# Shaping a minibinder for an AbrB/MazE/SpoVT family protein

The starting design is a 76-residue minibinder with four helices and a short C-terminal tail, and it has no reliably predicted position on its target. That target is an AbrB/MazE/SpoVT family DNA-binding domain-containing protein from the TACK group of archaea, possibly represented here by a single domain.

Target sequence: MREIPVRKVEKTIRIPKDINEKIKALGLKKEIKYMRKELIDCPLYKREVSPIYCLVCPYFLRRIKGVIHCKYDG

Starting binder sequence: SNYEEEFEEIIRELRRKAKDSEKASKLLDKIANAESAVAWIRAIREFMKQVRKDLSEEKVEEVKKIIREAFGMGDD

Co-folded model of the target and the binder:
């Protein structure tokens, strides 16, 4: 299991349309507003992404005190 | 694991704050047992909705602060 710290940034981070539509279909649009100014170093995508990606990721366990707990092992 | 201990402590604190609402207390079990991100966020949303119904405004604010600090959730 990996512990991935969430970084706060000043710039609003763009979310790909397909992810944004999944979030919208799940009714989570309001709950994720605070994540639009956050970034993580994702071991699956091997780059900086919004932690919103984790909400539709099968490897996501939980987010606790600014740390994402991720099952990705690869 | 450190992660499990922190999570359990957060759940215990929320349970203490919500003890006067049996419905909210049962919804904490959904948060603790969620197996996907979607289930986890929806359980938190349901819990906050019930807390707003059943608890005093002072307790609601206390619970909101714990949720924001522990899980990074914004206002609902």
């Amino acid at each position: 299991m990996r512990e991935i710290p969430v970084r706060k940034v000043e710039k609003t981070i763009r979310i790909p349309k397909d992810i944004n539509e999944k979030i919208k279909a799940l009714g989570l649009k309001k709950e994720i507003k605070y994540m639009r100014k956050e970034l993580i170093d994702c071991p699956l995508y091997k780059r900086e992404v919004s932690p919103i990606y984790c909400l539709v990721c099968p490897y996501f366990l939980r987010r606790i005190k600014g740390v994402i707990h991720c099952k990705y092992d690869g | 694991s450190n992660y499990e201990e922190e999570f359990e402590e957060i759940i215990r604190e929320l349970r203490r704050k919500a003890k006067d609402s049996e419905k909210a207390s049962k919804l904490l079990d959904k948060i603790a047992n969620a197996e996907s991100a979607v289930a986890w966020i929806r359980a938190i949303r349901e819990f906050m909705k019930q807390v707003r119904k059943d608890l005093s405004e002072e307790k609601v604010e206390e619970v909101k602060k714990i949720i924001r600090e522990a899980f990074g959730m914004g206002d609902d």

All structures here are computed, and every effect on binding is judged from the modelled interface rather than measured. Each mutant is built from and compared with the baseline, the best design so far. Swaps are always in the binder.

## The binder's helical surfaces

Mutant 1 combines Tyr3His in helix 1 with Ala34Asp in the loop after helix 2, and it ranks about level with the starting design. A smaller, more polar ring and an added negative charge leave the binder's placement unresolved, so neither swap is kept.

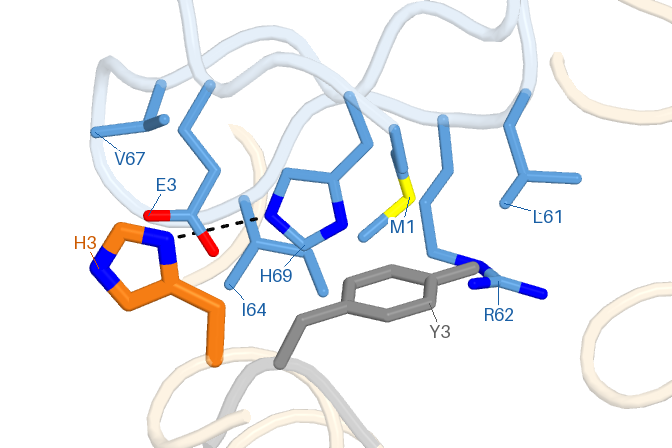
Tyr3His is shown with the old side chain in gray, the new one in orange and target residues, including Glu3, Ile64 and His69, in blue. Throughout, dashed lines are the polar contacts of just the one model drawn; the text goes by what most predictions agree on, which may be fewer bonds.

Mutant 2 carries Arg42Glu in helix 3 and Ala70Lys in helix 4, and its rank is essentially unchanged. One swap reverses a charge and the other adds one, but there is no dependable arrangement in which to look for their partners.

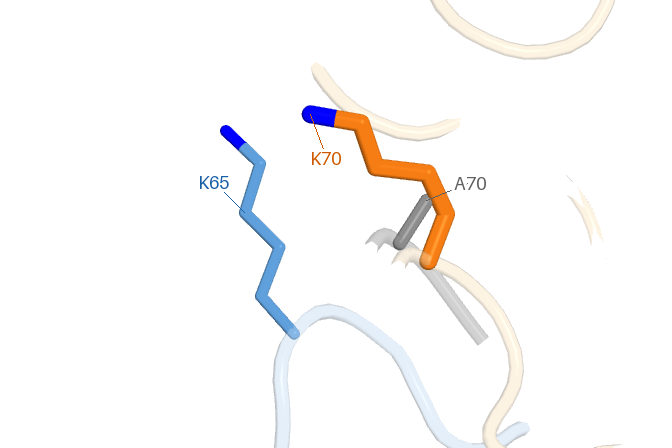
Ala70Lys is shown with target Lys65.

With Tyr3Asp and, in helix 3, Arg45Asn, mutant 3 is expected to bind about as well as the baseline. Both swaps shorten a long side chain and make the binder more negative, without settling where it sits.

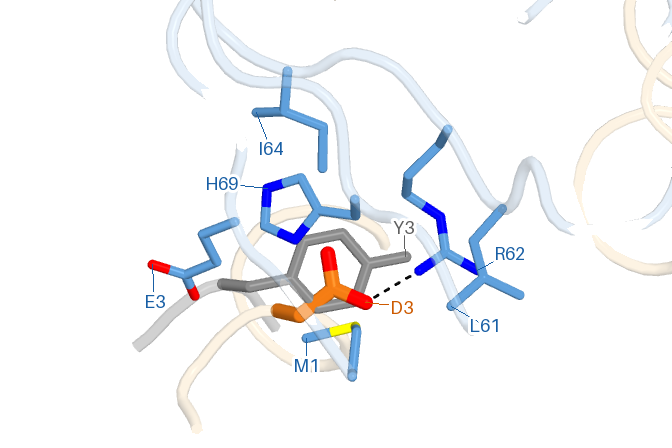
Tyr3Asp appears with target residues including Glu3, Arg62 and His69.

Mutant 4 pairs Asn33Ser in helix 2 with Phe71Met in helix 4 and makes no clear difference to the ranking. Serine preserves polarity and methionine preserves hydrophobic character, while the binding position remains uncertain.

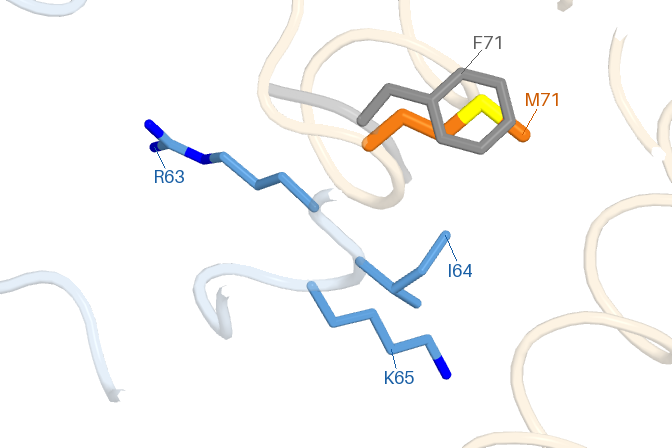
Phe71Met is drawn with target Arg63, Ile64 and Lys65.

## Helix 3 and its neighbours

Mutant 5 introduces Phe7Tyr in helix 1 and Ala37Ile in helix 3, and it ranks lower. Tyrosine adds a hydroxyl that is costly to bury unpaired, and isoleucine adds bulk close to the backbone. Either could be unfavorable, but no trustworthy contacts are available to tell.

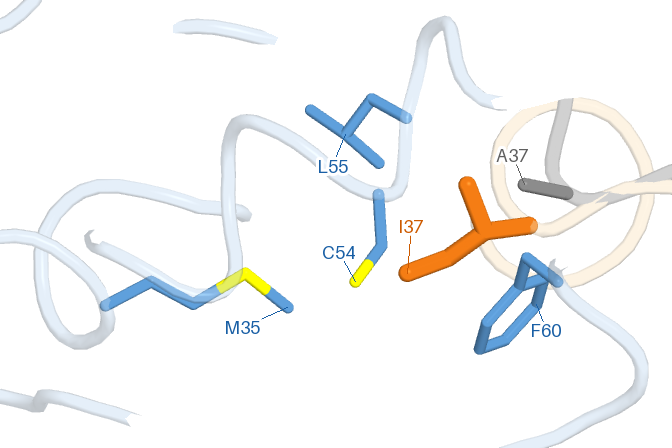
Ala37Ile is shown with target Met35, Cys54, Leu55 and Phe60.

Ala34Tyr and Phe71Gln make up mutant 6, which is expected to be a weaker binder. Glutamine is polar, unlike the methionine tolerated at position 71 earlier, so lost hydrophobic character may matter. The new ring in the loop could equally be responsible.

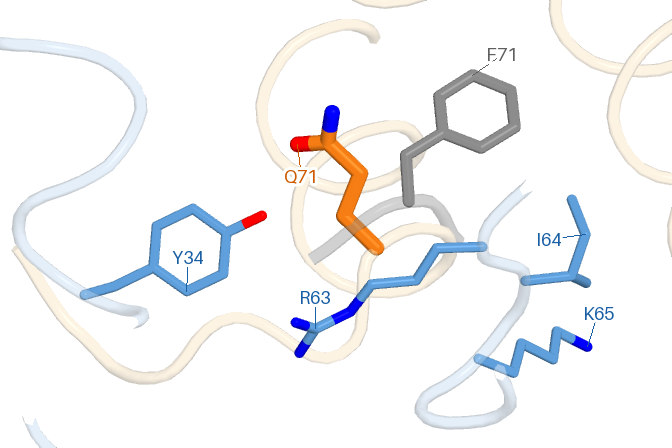
Phe71Gln appears with target Tyr34, Arg63, Ile64 and Lys65.

Mutant 7 has Glu6Tyr in helix 1, Arg42Met in helix 3 and Asp76Tyr at the end of the tail, and it ranks alongside the baseline. Trading these charges for more hydrophobic surface does not give the binder a definite site.

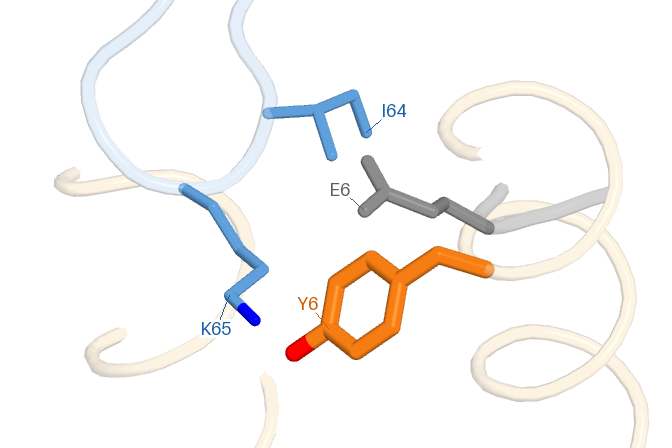
Glu6Tyr is drawn with target Ile64 and Lys65.

In mutant 8, Tyr3Leu joins Ile31Tyr in helix 2, and the rank stays much the same. One helix loses an aromatic ring and another gains one, with the complex still poorly defined.

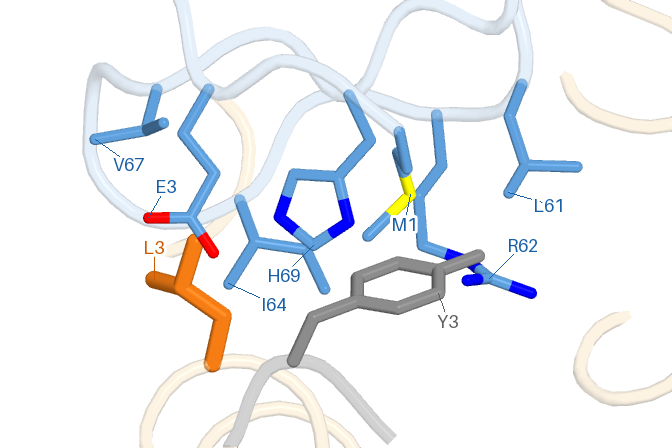
Tyr3Leu is shown with target residues including Glu3, Val67 and His69.

Mutant 9 combines Ile10Phe in helix 1, Ala34Leu in the loop and Ile41Phe in helix 3, and it ranks below the baseline. Every swap enlarges a hydrophobic side chain. Crowding is a possible cause, although the placement is too uncertain to locate any clash.

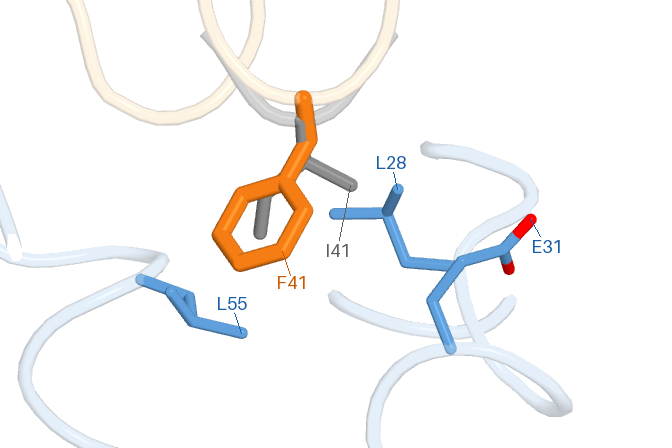
Ile41Phe appears with target Leu28, Glu31 and Leu55.

## The two ends of the binder

Mutant 10 carries Tyr3Ile, Glu6Phe and, in the tail, Gly74Asp, and weaker binding is expected. The start of helix 1 loses polar groups, while the already acidic tail gains another charge. No reliable contacts explain the decline.

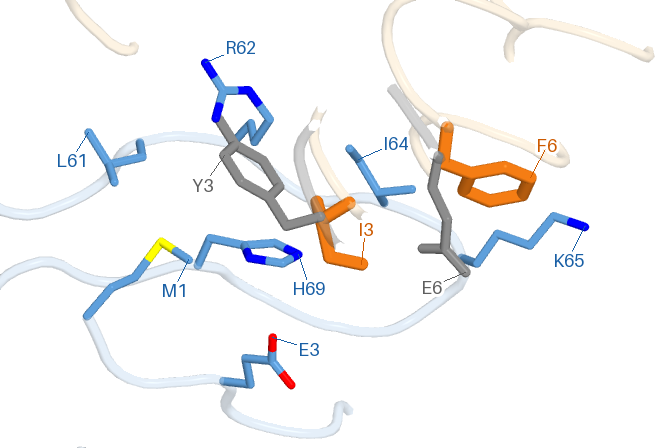
Tyr3Ile and Glu6Phe are drawn with target residues including Glu3, Ile64, Lys65 and His69.

Arg45Tyr accompanies Phe71Gln in mutant 11, which ranks lower. Both mutants containing Gln71 fall behind, strengthening the suspicion that this position prefers a hydrophobic residue. Neither tests the swap alone, however, and neither has a settled position on the target.

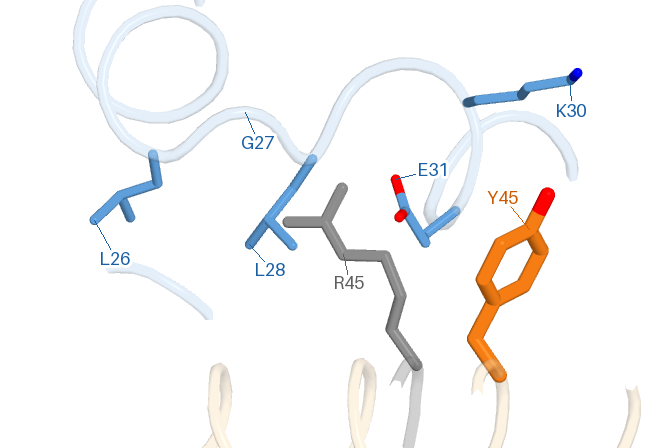
Arg45Tyr is shown with target residues including Gly27, Leu28 and Glu31.

Mutant 12 brings together Arg45Lys, Ala70Tyr and, just beyond helix 4, Gly72Phe, with no appreciable change in rank. Conserving the charge at position 45 while adding rings near the tail leaves the placement unresolved. The starting design is still the baseline.

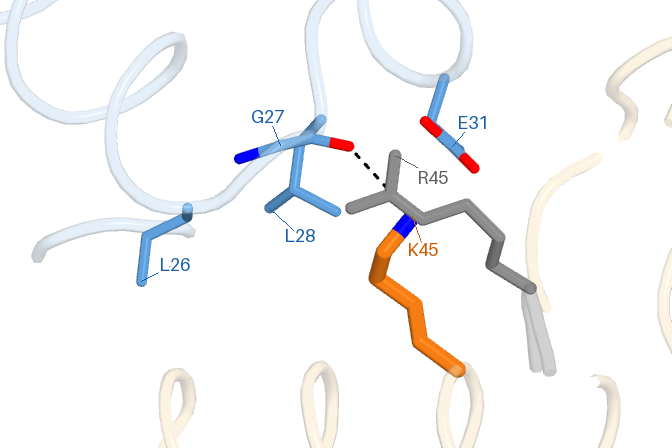
Arg45Lys appears with target Leu26, Gly27, Leu28 and Glu31.

Mutant 13 pairs Tyr3Ser with Gly74Tyr and ranks higher. The binder now takes up a defined position, in which its Ser3 hydrogen-bonds to Glu3 and His69 on the target's strands and rests against that histidine. Binder Tyr74 makes no consistent contact with the target.

Serine's hydroxyl lies close to the backbone, so it may let helix 1 approach these polar residues in a way that tyrosine, histidine, aspartate, leucine and isoleucine do not. The contacts point toward position 3, but an indirect contribution from Tyr74 cannot be excluded. Both swaps enter the new baseline.

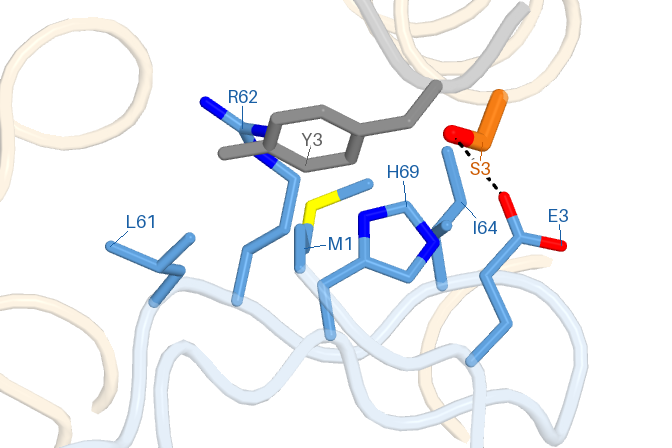
Tyr3Ser is drawn with target residues including Met1, Glu3 and His69.

Mutant 14 adds Arg45Lys, Glu61Lys in helix 4 and Gly72Met, and it is expected to be a stronger binder. Where binder Gly72 only grazes target Tyr34, Met72 lies against it and forms a hydrogen bond to it through its own backbone. Binder Lys45 retains arginine's packing and salt bridge with target Glu31 but lacks its hydrogen bond to the backbone of target Gly27. Binder position 61 has no lasting target contact in either form.

Elsewhere, binder Ser1 gains a hydrogen bond to target Glu3, and binder Ser3 and Glu4 settle against target Glu3 and Met1, respectively. Lost are the hydrogen bond from binder Ser3 to target His69, the contact of binder Val38 with target Leu28, and the bond from the binder's Phe71 backbone to target Tyr34. Flexible methionine suits an aromatic surface and plausibly helps, although its effect is not isolated. All three swaps are carried forward.

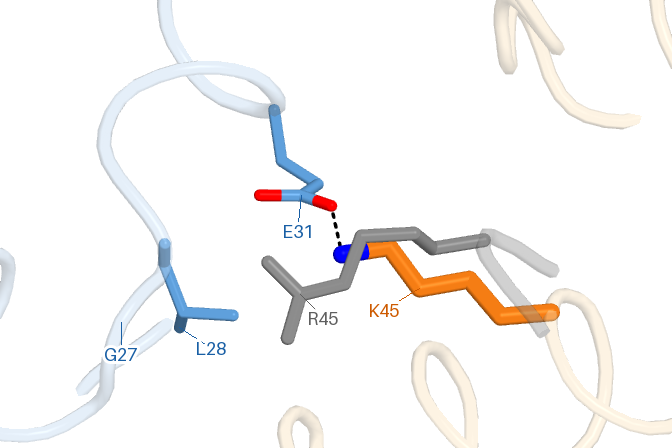
Arg45Lys is shown with target Gly27, Leu28 and Glu31.

## Around target Phe60 and Tyr34

Trp40Phe in helix 3, Met72Phe and Tyr74Leu together give mutant 15, which ranks lower. Binder Trp40 spans target Phe60, Arg62 and Arg63, whereas the smaller phenylalanine reaches only Arg62. Binder Tyr74, which in this baseline leans on target Tyr34, gives way to a leucine with no persistent contact.

Binder Phe72 preserves methionine's interactions with target Tyr34 and also reaches target Arg63. The lost aromatic coverage at positions 40 and 74 is therefore the likelier explanation, and the baseline stands.

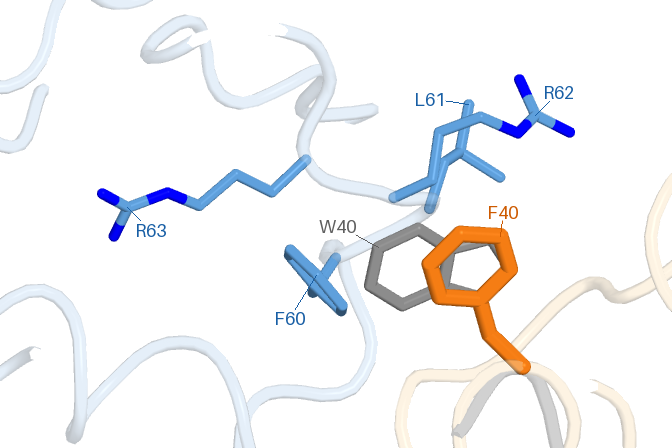
Trp40Phe appears with target Phe60, Leu61, Arg62 and Arg63.

Mutant 16 combines Ile11Leu in helix 1 with Ala37Gly, and it ranks far higher. Binder Ala37 sits against target Leu55 and Phe60, while Gly37 instead makes a backbone-to-backbone hydrogen bond with Phe60. Removing the methyl group may let the main chains approach, a reading consistent with the lower rank of the mutant bearing Ile37. Neither residue at binder position 11 steadily contacts the target, though leucine could contribute through the binder's internal packing.

Binder Ser3 also regains its hydrogen bond to target His69 and meets target Val67. In exchange, binder Glu6 loses a salt bridge with target Lys65, binder Val38 and Ile41 lose contact with target Leu26 and Glu31, respectively, and binder Glu4 comes near the like-charged target Glu3. Both swaps join the baseline.

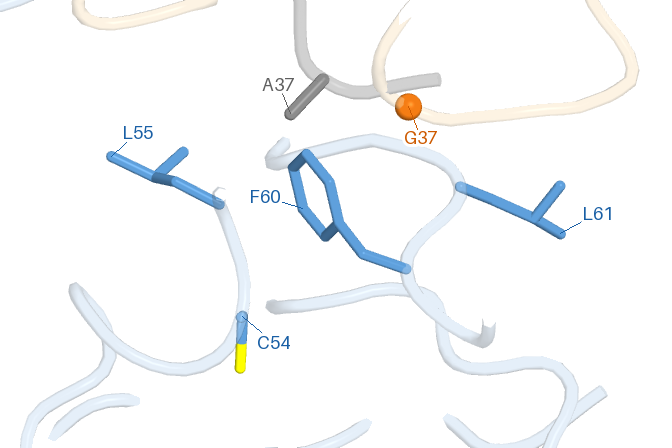
Ala37Gly is drawn with target Cys54, Leu55, Phe60 and Leu61.

## The tail and the acidic residues of helix 1

Mutant 17 carries Glu4His, Met73Ile and Tyr74Arg and is expected to be a much weaker binder. Binder His4 removes the like-charge pairing with target Glu3, but it gives up the contact with target Met1 and only brushes target Glu3 and His69. In the tail, binder Met73 lies on target Leu28 and Glu31, while Ile73 scarcely reaches Glu31. Binder Tyr74 covers target Lys30, Glu31 and Tyr34 and bonds to Glu31 through its backbone; Arg74 keeps only the Tyr34 contact.

Helix 1 shifts its contacts too. Binder Ser3 trades its packing against target Glu3 and His69 for a hydrogen bond to Glu3, and target Lys65 loses binder Ile10 while gaining packing and a salt bridge with binder Glu6. The tail's reduced coverage of the target helix probably matters, but the three swaps cannot be separated, and none is kept.

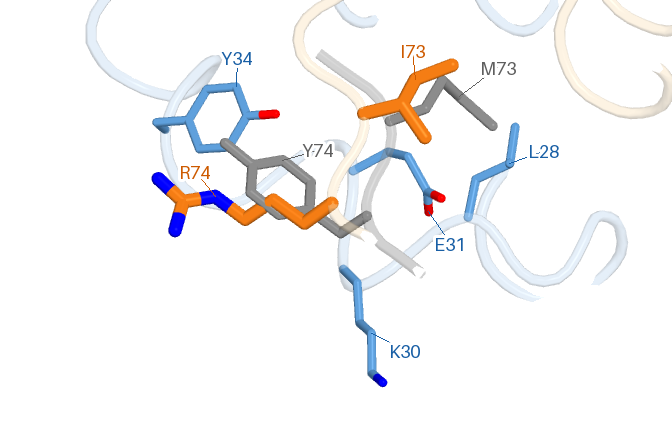
Tyr74Arg and Met73Ile are shown with target Leu28, Lys30, Glu31 and Tyr34.

With Glu6Asp and Ala34Glu, mutant 18 ranks about the same as the baseline. Binder Asp6 rests against target Lys65, where Glu6 only skims target Ile64 and Lys65. Binder position 34 remains at the fringe of target Leu61 and Arg62. Binder Lys45 and Met72 pick up contacts with target Gly27 and Glu31, respectively, while binder Met73 loses target Leu28. These small exchanges appear to balance, and the baseline is retained.

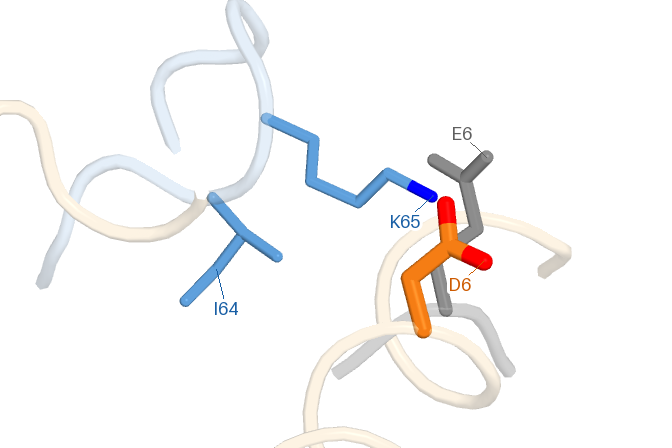
Glu6Asp appears with target Ile64 and Lys65.

## The whole interface

The best design overall is mutant 16, which ranks far higher than the start and has a confidently predicted interface. It carries Tyr3Ser, Ile11Leu, Ala37Gly, Arg45Lys, Glu61Lys, Gly72Met and Gly74Tyr.

Final binder sequence: SNSEEEFEEILRELRRKAKDSEKASKLLDKIANAESGVAWIRAIKEFMKQVRKDLSEEKVKEVKKIIREAFMMYDD

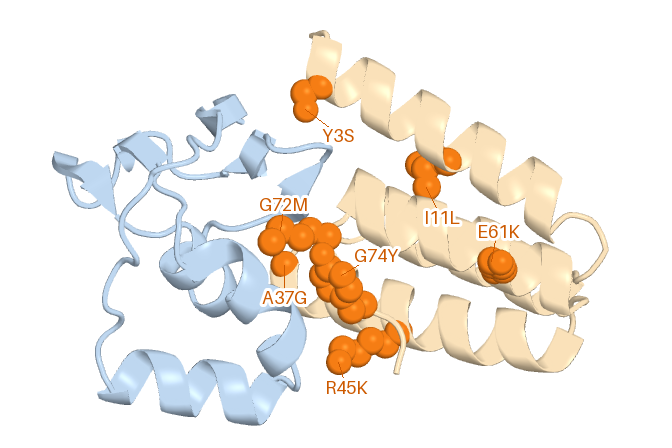
The final complex is shown with the target in pale blue, the binder in pale orange and the side chains that differ from the start as orange spheres.

Along the target's strands, the predictions favor a small hydroxyl-bearing residue at binder position 3, where serine fits against target Glu3, Val67 and His69. Hydrophobic side chains continue this surface: binder Phe7 and Phe71 meet target Ile64, and binder Ile10 meets target Lys65, whose backbone bonds to that of binder Ala70.

In helix 3, they favor glycine at position 37 for a backbone bond to target Phe60, tryptophan's broad ring at 40, and an aliphatic residue at 41 against target Leu28. A long, positively charged side chain suits position 45, where lysine in the final model hydrogen-bonds to the backbone of target Gly27. In the tail, they favor flexible methionines at 72 and 73 and tyrosine at 74 to cover the target's helical surface from Leu28 to Met35, with binder Asp76 pairing with target Lys30.

Because every swap comes in combination, the things to avoid are inferences: branched bulk at binder position 37, a smaller ring at 40, polar glutamine at 71, and replacements at 73 and 74 that uncover the target helix. Overall, the predictions favor small residues where the binder approaches the target closely, with large aromatic or flexible hydrophobic ones where there is surface to cover.